User: The target is a myosin N-terminal SH3-like domain-containing protein from Rhabditida.

Target sequence: MDHEKDPGWQFLRQSQAQLLAATTKKFDSKKNVWIPDNEEGFVAAEIKSTKGDQVTVVTAKGVEKVLKKDETQQMNPPKFEKTEDMANLTFLNDASVLHNLKQRYFSMMIYTYSGLFCVVINPYKRLPIYTESVCKMFIGRRRNEMPPHLFAVSDEAYRNMVNGE

Starting minibinder: GSNRKLSEKQMRKFLRILIKKLFPGVDLSEEEEEEIVDELVERIQNYRNGDFSDFDDFEIYSDFGDLFNVAFVFFIYFEIVLR

The two are predicted to dock like this:
């Protein structure tokens, strides 16, 4: 109903305004890649040129590097960077998984599905996502109808148990 | 109010289903699975009795480092669903 009015909802699902902004960003999947970084694990870079099996890339800070093509990882469009189930990523790789989890965590969305898995990241603070109001949102709902939450996993297991699993 | 409670047998059945959903593709022995179920039952029962002394064990991770949060979430779910 009015899920968006619940104080916990902002920690469960990306706002429509944020998703729209991400969807309208220009993105070229052939030019935008992840490259290794000693500090961040992976950083975004744009391919400037390709010569044989080598690519010249530039990072957001303007740093140019020459790498082998197989040292880069494909980047998903921005509309997928906070996707609720990483099995839905167009390009499933270590950099994209890490980026998706980081972007959700920055918004304190601590639950993310990866196919059958439910990934949980400890927020080290109390979030208002364990209230009766939030729990009731998930009762009787399919897992893909609601944002990731252990309440969804619990309700599915309970229904399986009751219905003769 | 209604006093609908799962029997311990039903609780353990539910928890076994949950474990399979949380750790798909993980080959747990029957002994390993029962050990996890026993811990979850104990934590849930403690919470029902108002004993949250082990709640702050967030810093202690086993091979199933998310188990401590899982017991609390299931406690809340059960308290709401079974009302």
């Amino acid at each position: 109903m009015d899920h968006e009015k619940d104080p916990g909802w902002q920690f469960l699902r990306q706002s429509q305004a944020q998703l729209l902004a991400a969807t309208t960003k220009k993105f070229d999947s052939k030019k935008n890649v992840w490259i290794p970084d000693n500090e961040e694990g992976f950083v975004a870079a744009e391919i400037k040129s390709t010569k044989g099996d080598q690519v010249t890339v530039v990072t957001a800070k303007g740093v140019e590097k020459v790498l082998k093509k197989d040292e880069t990882q494909q980047m998903n469009p921005p509309k997928f960077e906070k996707t609720e189930d990483m099995a839905n990523l167009t390009f499933l790789n270590d950099a994209s998984v890490l980026h998706n989890l980081k972007q959700r965590y920055f918004s304190m969305m601590i639950y993310t599905y990866s196919g059958l898995f439910c990934v949980v990241i400890n927020p080290y603070k109390r979030l208002p996502i364990y209230t009766e109001s939030v729990c009731k949102m998930f009762i009787g709902r399919r897992r893909n109808e609601m944002p990731p939450h252990l309440f969804a996993v619990s309700d599915e297991a309970y229904r399986n148990m009751v219905n003769g699993e | 109010g209604s006093n609908r409670k799962l029997s311990e047998k039903q609780m353990r059945k539910f928890l076994r289903i949950l474990i399979k959903k949380l750790f798909p593709g993980v080959d747990l022995s029957e002994e390993e699975e029962e050990e996890i179920v026993d811990e979850l039952v104990e934590r849930i029962q403690n919470y029902r009795n108002g004993d949250f002394s082990d709640f702050d064990d967030f810093e202690i991770y086993s091979d199933f480092g998310d188990l401590f949060n899982v017991a609390f979430v299931f406690f809340i779910y059960f308290e709401i669903v079974l009302r």

Expert: All structures and binding outcomes here come from prediction, and none has been measured.

User: What does Lys21→Trp/Pro24→Phe/Tyr77→Ile do to the binder?

Expert: Lys21 forms a salt bridge with target Glu156, Pro24 rests on target Leu116 and Phe117, and Tyr77 lies among target Cys135, Phe151 and Tyr158, hydrogen-bonding to Asp155. Predicted binding is reduced, so the starting design remains the template. No reliable pose emerges to show why.

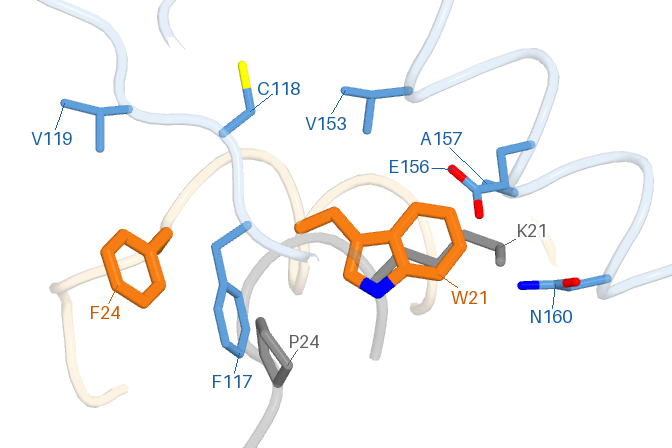
Lys21→Trp/Pro24→Phe near target Phe117 and Glu156, with old side chains gray, new ones orange and target residues blue. These views use one predicted model apiece and draw its polar contacts as dashes; the text goes by what most predictions agree on, which may be fewer bonds.

User: And Lys13→His/Phe68→Ile/Tyr77→Ala?

Expert: Lys13 touches target Met161, Phe68 has no steady partner, and Tyr77 fills the site beside target Phe151. This is a much poorer predicted binder, with no dependable placement. Removing the ring at 77 probably leaves a cavity.

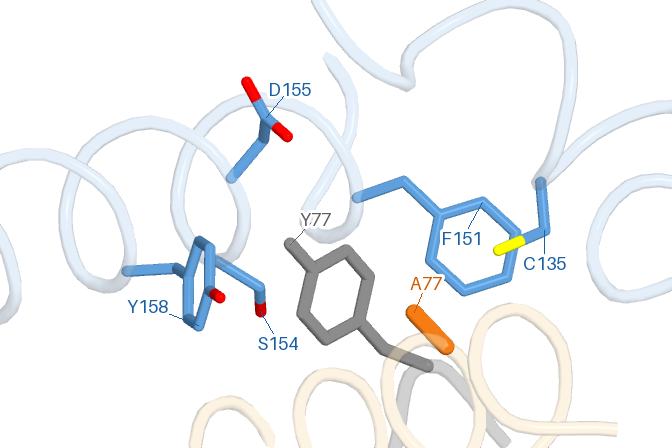
Tyr77→Ala beside target Cys135, Phe151 and Asp155.

User: What about Leu6→Asn/Phe14→His/Arg83→Tyr?

Expert: Leu6 meets target Met161, Phe14 covers target Ala157 and Tyr158, and Arg83 pairs with target Glu132. The design falls far behind in the prediction. Its pose is uncertain, but losing hydrophobic cover and a charge pair could both hurt.

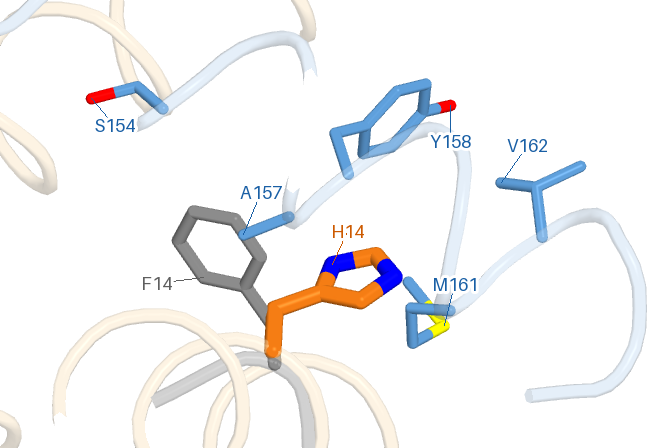
Phe14→His, overlaid on the template's pose, near target Ala157, Tyr158 and Met161.

User: How does Phe23→Tyr/Leu67→Ile/Ile76→Arg fare?

Expert: Only Ile76 steadily touches the target, at Phe151. Predicted binding is improved, and this becomes the template. Arg76 keeps that contact and hydrogen-bonds to the backbone of target Tyr130. A long hydrogen-bond donor plausibly suits this spot, though the other substitutions may contribute.

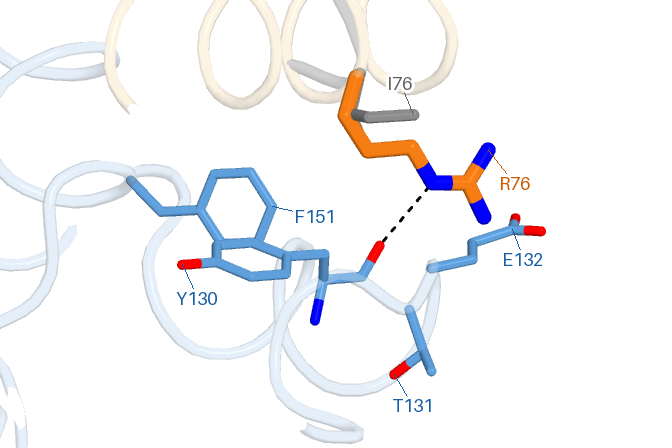
Ile76→Arg beside target Tyr130 and Phe151.

User: What happens with Ile17→Tyr/Phe64→Pro/Tyr77→Phe?

Expert: Ile17 touches target Ala157, Asn160 and Met161, Phe64 has no lasting contact, and Tyr77 bonds to target Asp155. The result is a better predicted binder and the new template. In a shifted pose, Pro64 sits against target Val120, Asn122 and Pro123, while Tyr17 keeps only Ala157. Phe77 loses the hydrogen bond but reaches target Ile139, suggesting that the hydroxyl is dispensable. The new loop packing may help.

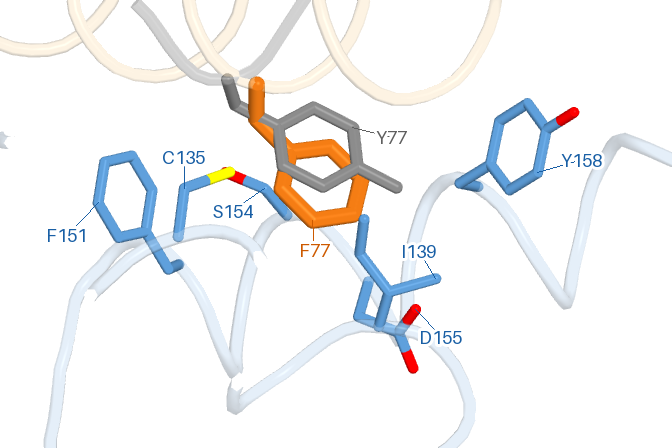
Tyr77→Phe among target Ile139, Phe151 and Asp155.

User: And Asn3→Asp/Phe74→Leu/Phe77→Trp?

Expert: Asn3 has no steady partner, Phe74 lies on target Val153 and Ser154, and Phe77 sits by target Ile139 and Phe151. Predicted binding is sharply reduced. Leu74 only grazes Ser154, Trp77 trades Ile139 for target Tyr158, and binder Tyr61 loses target Leu127. Tryptophan may be too bulky here.

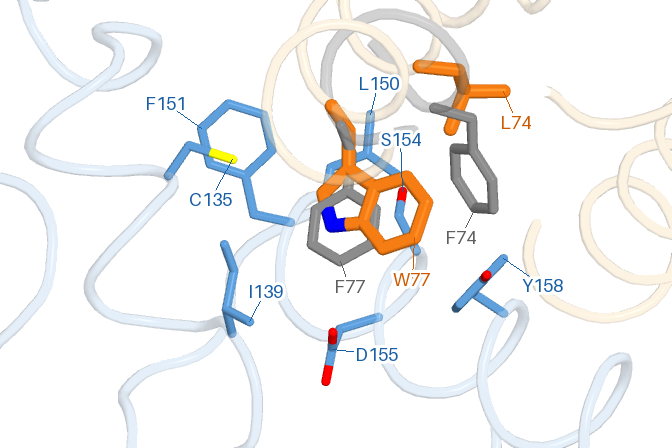
Phe74→Leu/Phe77→Trp near target Ile139, Ser154 and Tyr158.

User: What of Ile36→Leu/Ser62→Asp/Val73→Gln?

Expert: Ile36 makes no regular contact, Ser62 has a backbone hydrogen bond with target Asn122, and Val73 touches target Tyr130, Leu150 and Phe151. This design comes out ahead in the prediction and becomes the template. Asp62 just brushes Asn122, and Gln73 keeps only Tyr130, which hardly explains the gain. Binder Tyr17 may help through its new hydrogen bond to target Glu156.

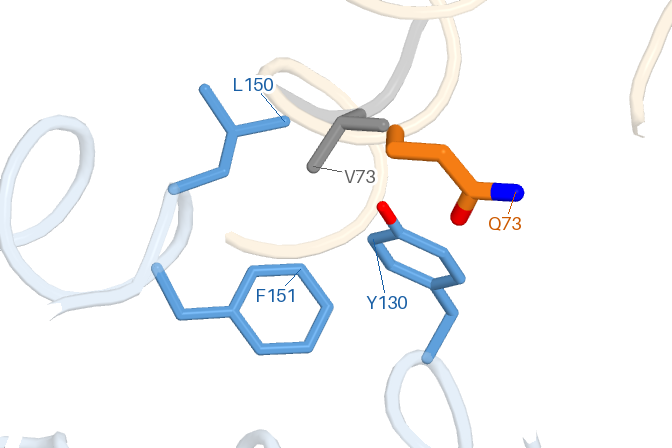
Val73→Gln beside target Tyr130, Leu150 and Phe151.

User: How about Tyr61→Leu/Pro64→Val/Gln73→Arg/Phe78→His?

Expert: On the target, Tyr61 touches Arg126, Pro64 the Val120 patch, Gln73 Tyr130, and Phe78 both Ser154 and Tyr158. Predicted binding is greatly reduced. The binder shifts, Leu61 and Val64 hold no steady contacts, and His78 loses Ser154, while Arg73 stays on Tyr130. Releasing the loop is a likely cause.

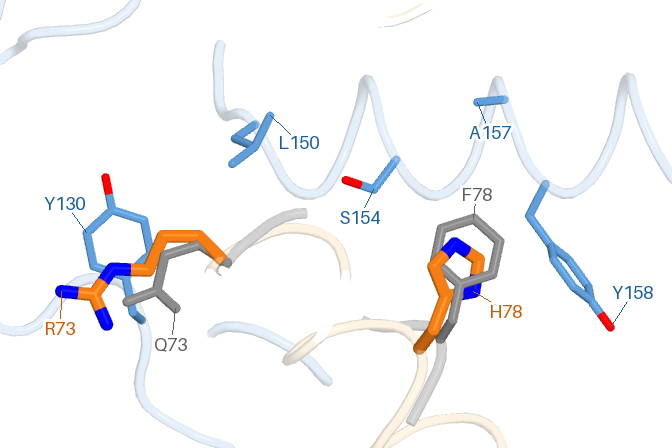
Gln73→Arg/Phe78→His near target Tyr130, Ser154 and Tyr158.

User: What does Arg4→Lys/Tyr61→Phe/Ala71→Phe give?

Expert: Of these, Tyr61 alone engages the target, at Arg126. The design is a far poorer predicted binder. None of the new residues makes steady contact, and binder Tyr17 loses its bond to target Glu156. The hydroxyl at 61 may matter, or the added bulk at 71 may disturb the binder.

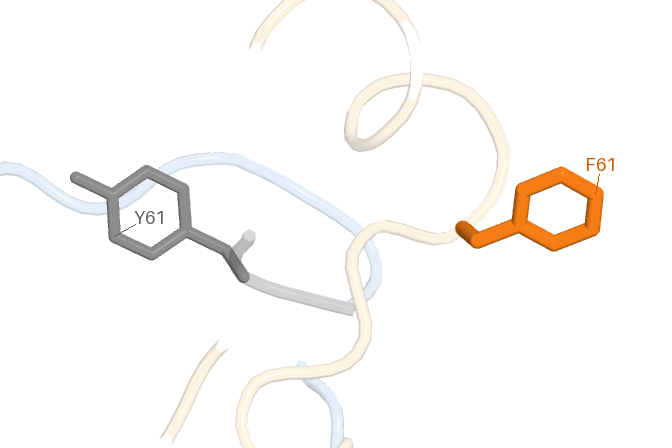
Tyr61→Phe, with the template overlaid on the new pose and no target residue close enough to draw.

User: And Gln73→Met/Phe77→Met/Phe78→Leu?

Expert: Gln73 touches target Tyr130, Phe77 the site around target Ile139, and Phe78 target Ser154 and Tyr158. The prediction puts this far behind. Met73 gains target Leu150 and Phe151, but Met77 loses Ile139 and Leu78 loses Ser154. Flat rings seem to fit here better than flexible chains.

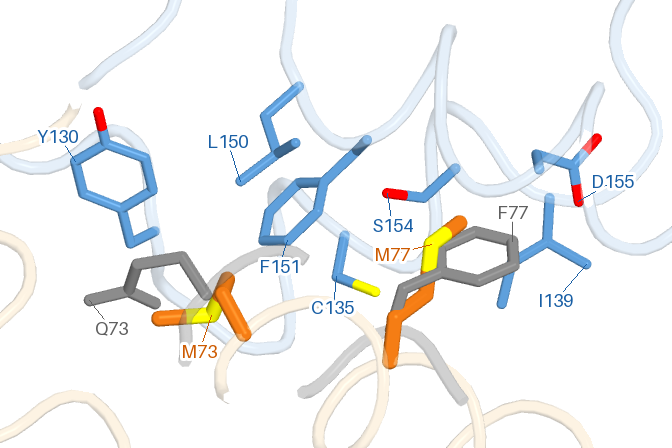
Gln73→Met/Phe77→Met near target Tyr130, Ile139 and Phe151.

User: What about Leu6→Val/Leu22→Phe/Asp57→Gln/Arg83→Glu?

Expert: Leu6 now lacks a steady partner, Leu22 meets target Cys118 and Val153, Asp57 skims target Arg126, and Arg83 pairs with target Glu132. Predicted binding is much reduced, with no trustworthy pose. Glu83 could repel Glu132, and Phe22 could crowd its site.

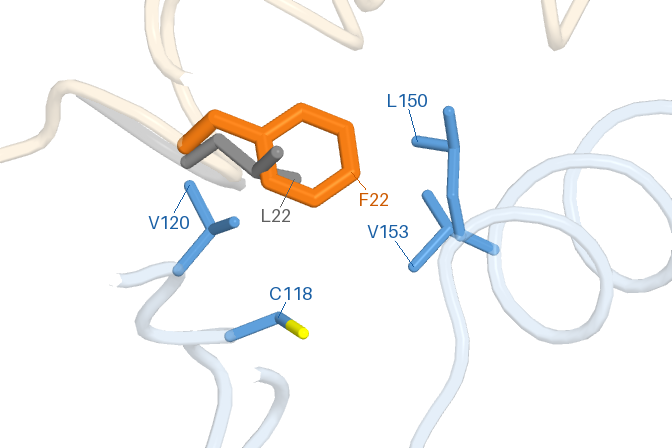
Leu22→Phe, overlaid on the template's pose, near target Cys118 and Val153.

User: How does Asn3→Lys/Phe52→Tyr/Arg76→Ile do?

Expert: Only Arg76 holds the target, through the Tyr130 backbone. This is a much poorer predicted binder, and its placement is unresolved. Isoleucine's side chain cannot make that hydrogen bond, though the starting design docks with Ile76, so the explanation is probably partial.

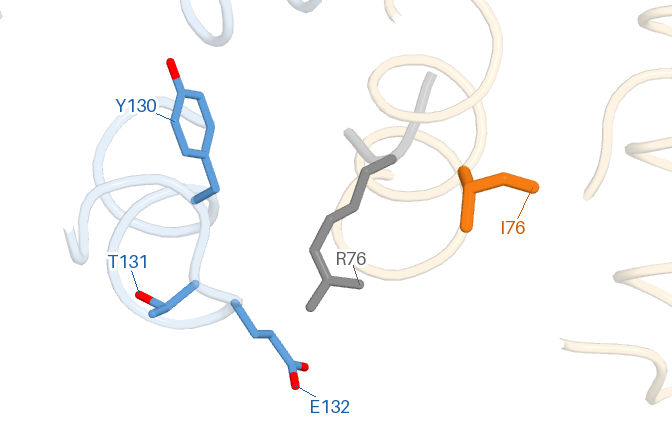
Arg76→Ile beside target Tyr130, Thr131 and Glu132.

User: And Glu33→Lys/Phe68→Leu/Phe74→Met/Val81→Leu?

Expert: Glu33 and Phe68 lack steady contacts, Phe74 spans target Leu150, Val153, Ser154 and Ala157, and Val81 touches target Ile139 and Tyr158. Predicted binding is improved, making this the template. Met74 makes only glancing contact, Leu81 keeps both partners, and binder Phe14 and Leu82 gain Tyr158. Closer packing around that tyrosine may outweigh the lost salt bridge between binder Lys21 and target Glu156.

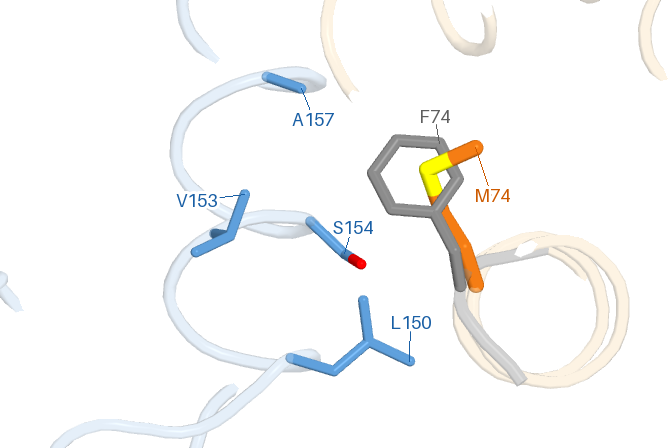
Phe74→Met near target Leu150, Val153 and Ser154.

User: What happens with Tyr61→Val/Arg76→Glu/Phe77→Leu?

Expert: Tyr61 touches target Arg126, Arg76 bonds to target Tyr130, and Phe77 nestles among target Cys135, Phe138, Ile139 and Phe151. The design comes out far behind in the prediction. The pose moves, Val61 and Glu76 disengage, and Leu77 retains only Cys135. Several anchors probably weaken together.

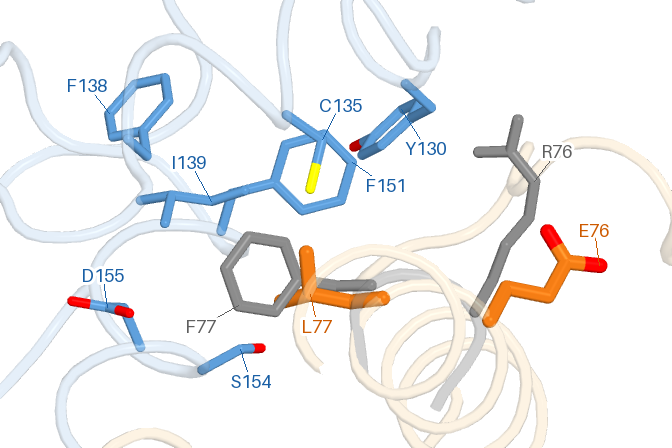
Arg76→Glu/Phe77→Leu near target Tyr130, Cys135 and Phe151.

User: How about Phe14→Tyr/Gln73→Arg/Arg76→Thr?

Expert: Phe14 covers target Ala157, Tyr158 and Met161, while Gln73 and Arg76 engage target Tyr130. Predicted binding is strongly reduced. Tyr14 hydrogen-bonds to target Ser154 but leaves Tyr158, Arg73 stays on Tyr130, and Thr76 has no steady contact, probably being too short.

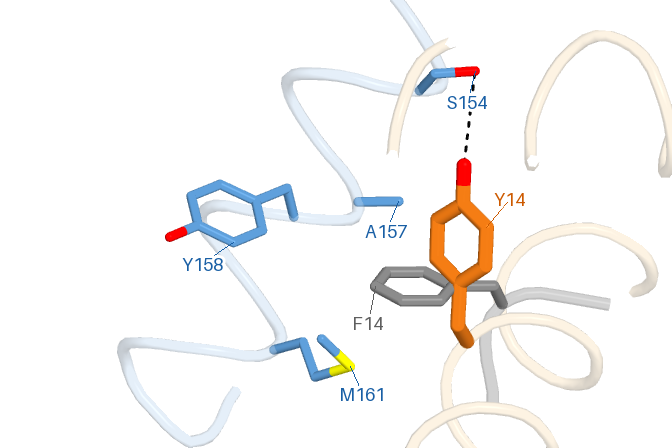
Phe14→Tyr beside target Ser154, Tyr158 and Met161.

User: Which design is best overall?

Expert: The current template, a far better predicted binder than the start: GSNRKLSEKQMRKFLRYLIKKLYPGVDLSEEEKEELVDELVERIQNYRNGDFSDFDDFEIYDDPGDILNVAFQMFRFFEILLR

It combines Phe23→Tyr/Leu67→Ile/Ile76→Arg, Ile17→Tyr/Phe64→Pro/Tyr77→Phe, Ile36→Leu/Ser62→Asp/Val73→Gln and Glu33→Lys/Phe68→Leu/Phe74→Met/Val81→Leu.

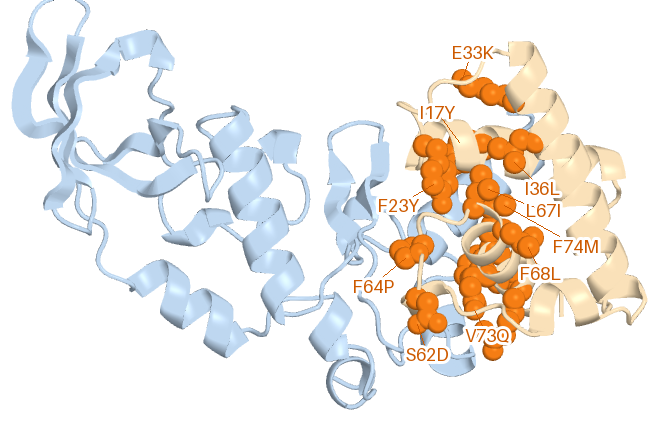
The final complex, with the target pale blue, the binder pale orange and substituted side chains as orange spheres.

User: What does this target want from a binder?

Expert: The substitutions come in groups, so each position's role is inferred. The predictions favor phenylalanine at binder position 77, against target Cys135, Phe138, Ile139 and Phe151, with hydrophobic binder residues Phe14, Phe78, Leu81 and Leu82 around target Tyr158. Nearby, they favor arginine at 76 for the target's Tyr130 backbone and at 83 for its Glu132. In the binder's loop, they favor Tyr61 against target Arg126 and Pro64 on target Val120, Asn122 and Pro123.

They disfavor designs with tryptophan or a nonaromatic residue at 77, a more polar ring at 14, a shorter side chain at 76, no positive charge at 83, or replacements for Tyr61 or Phe78.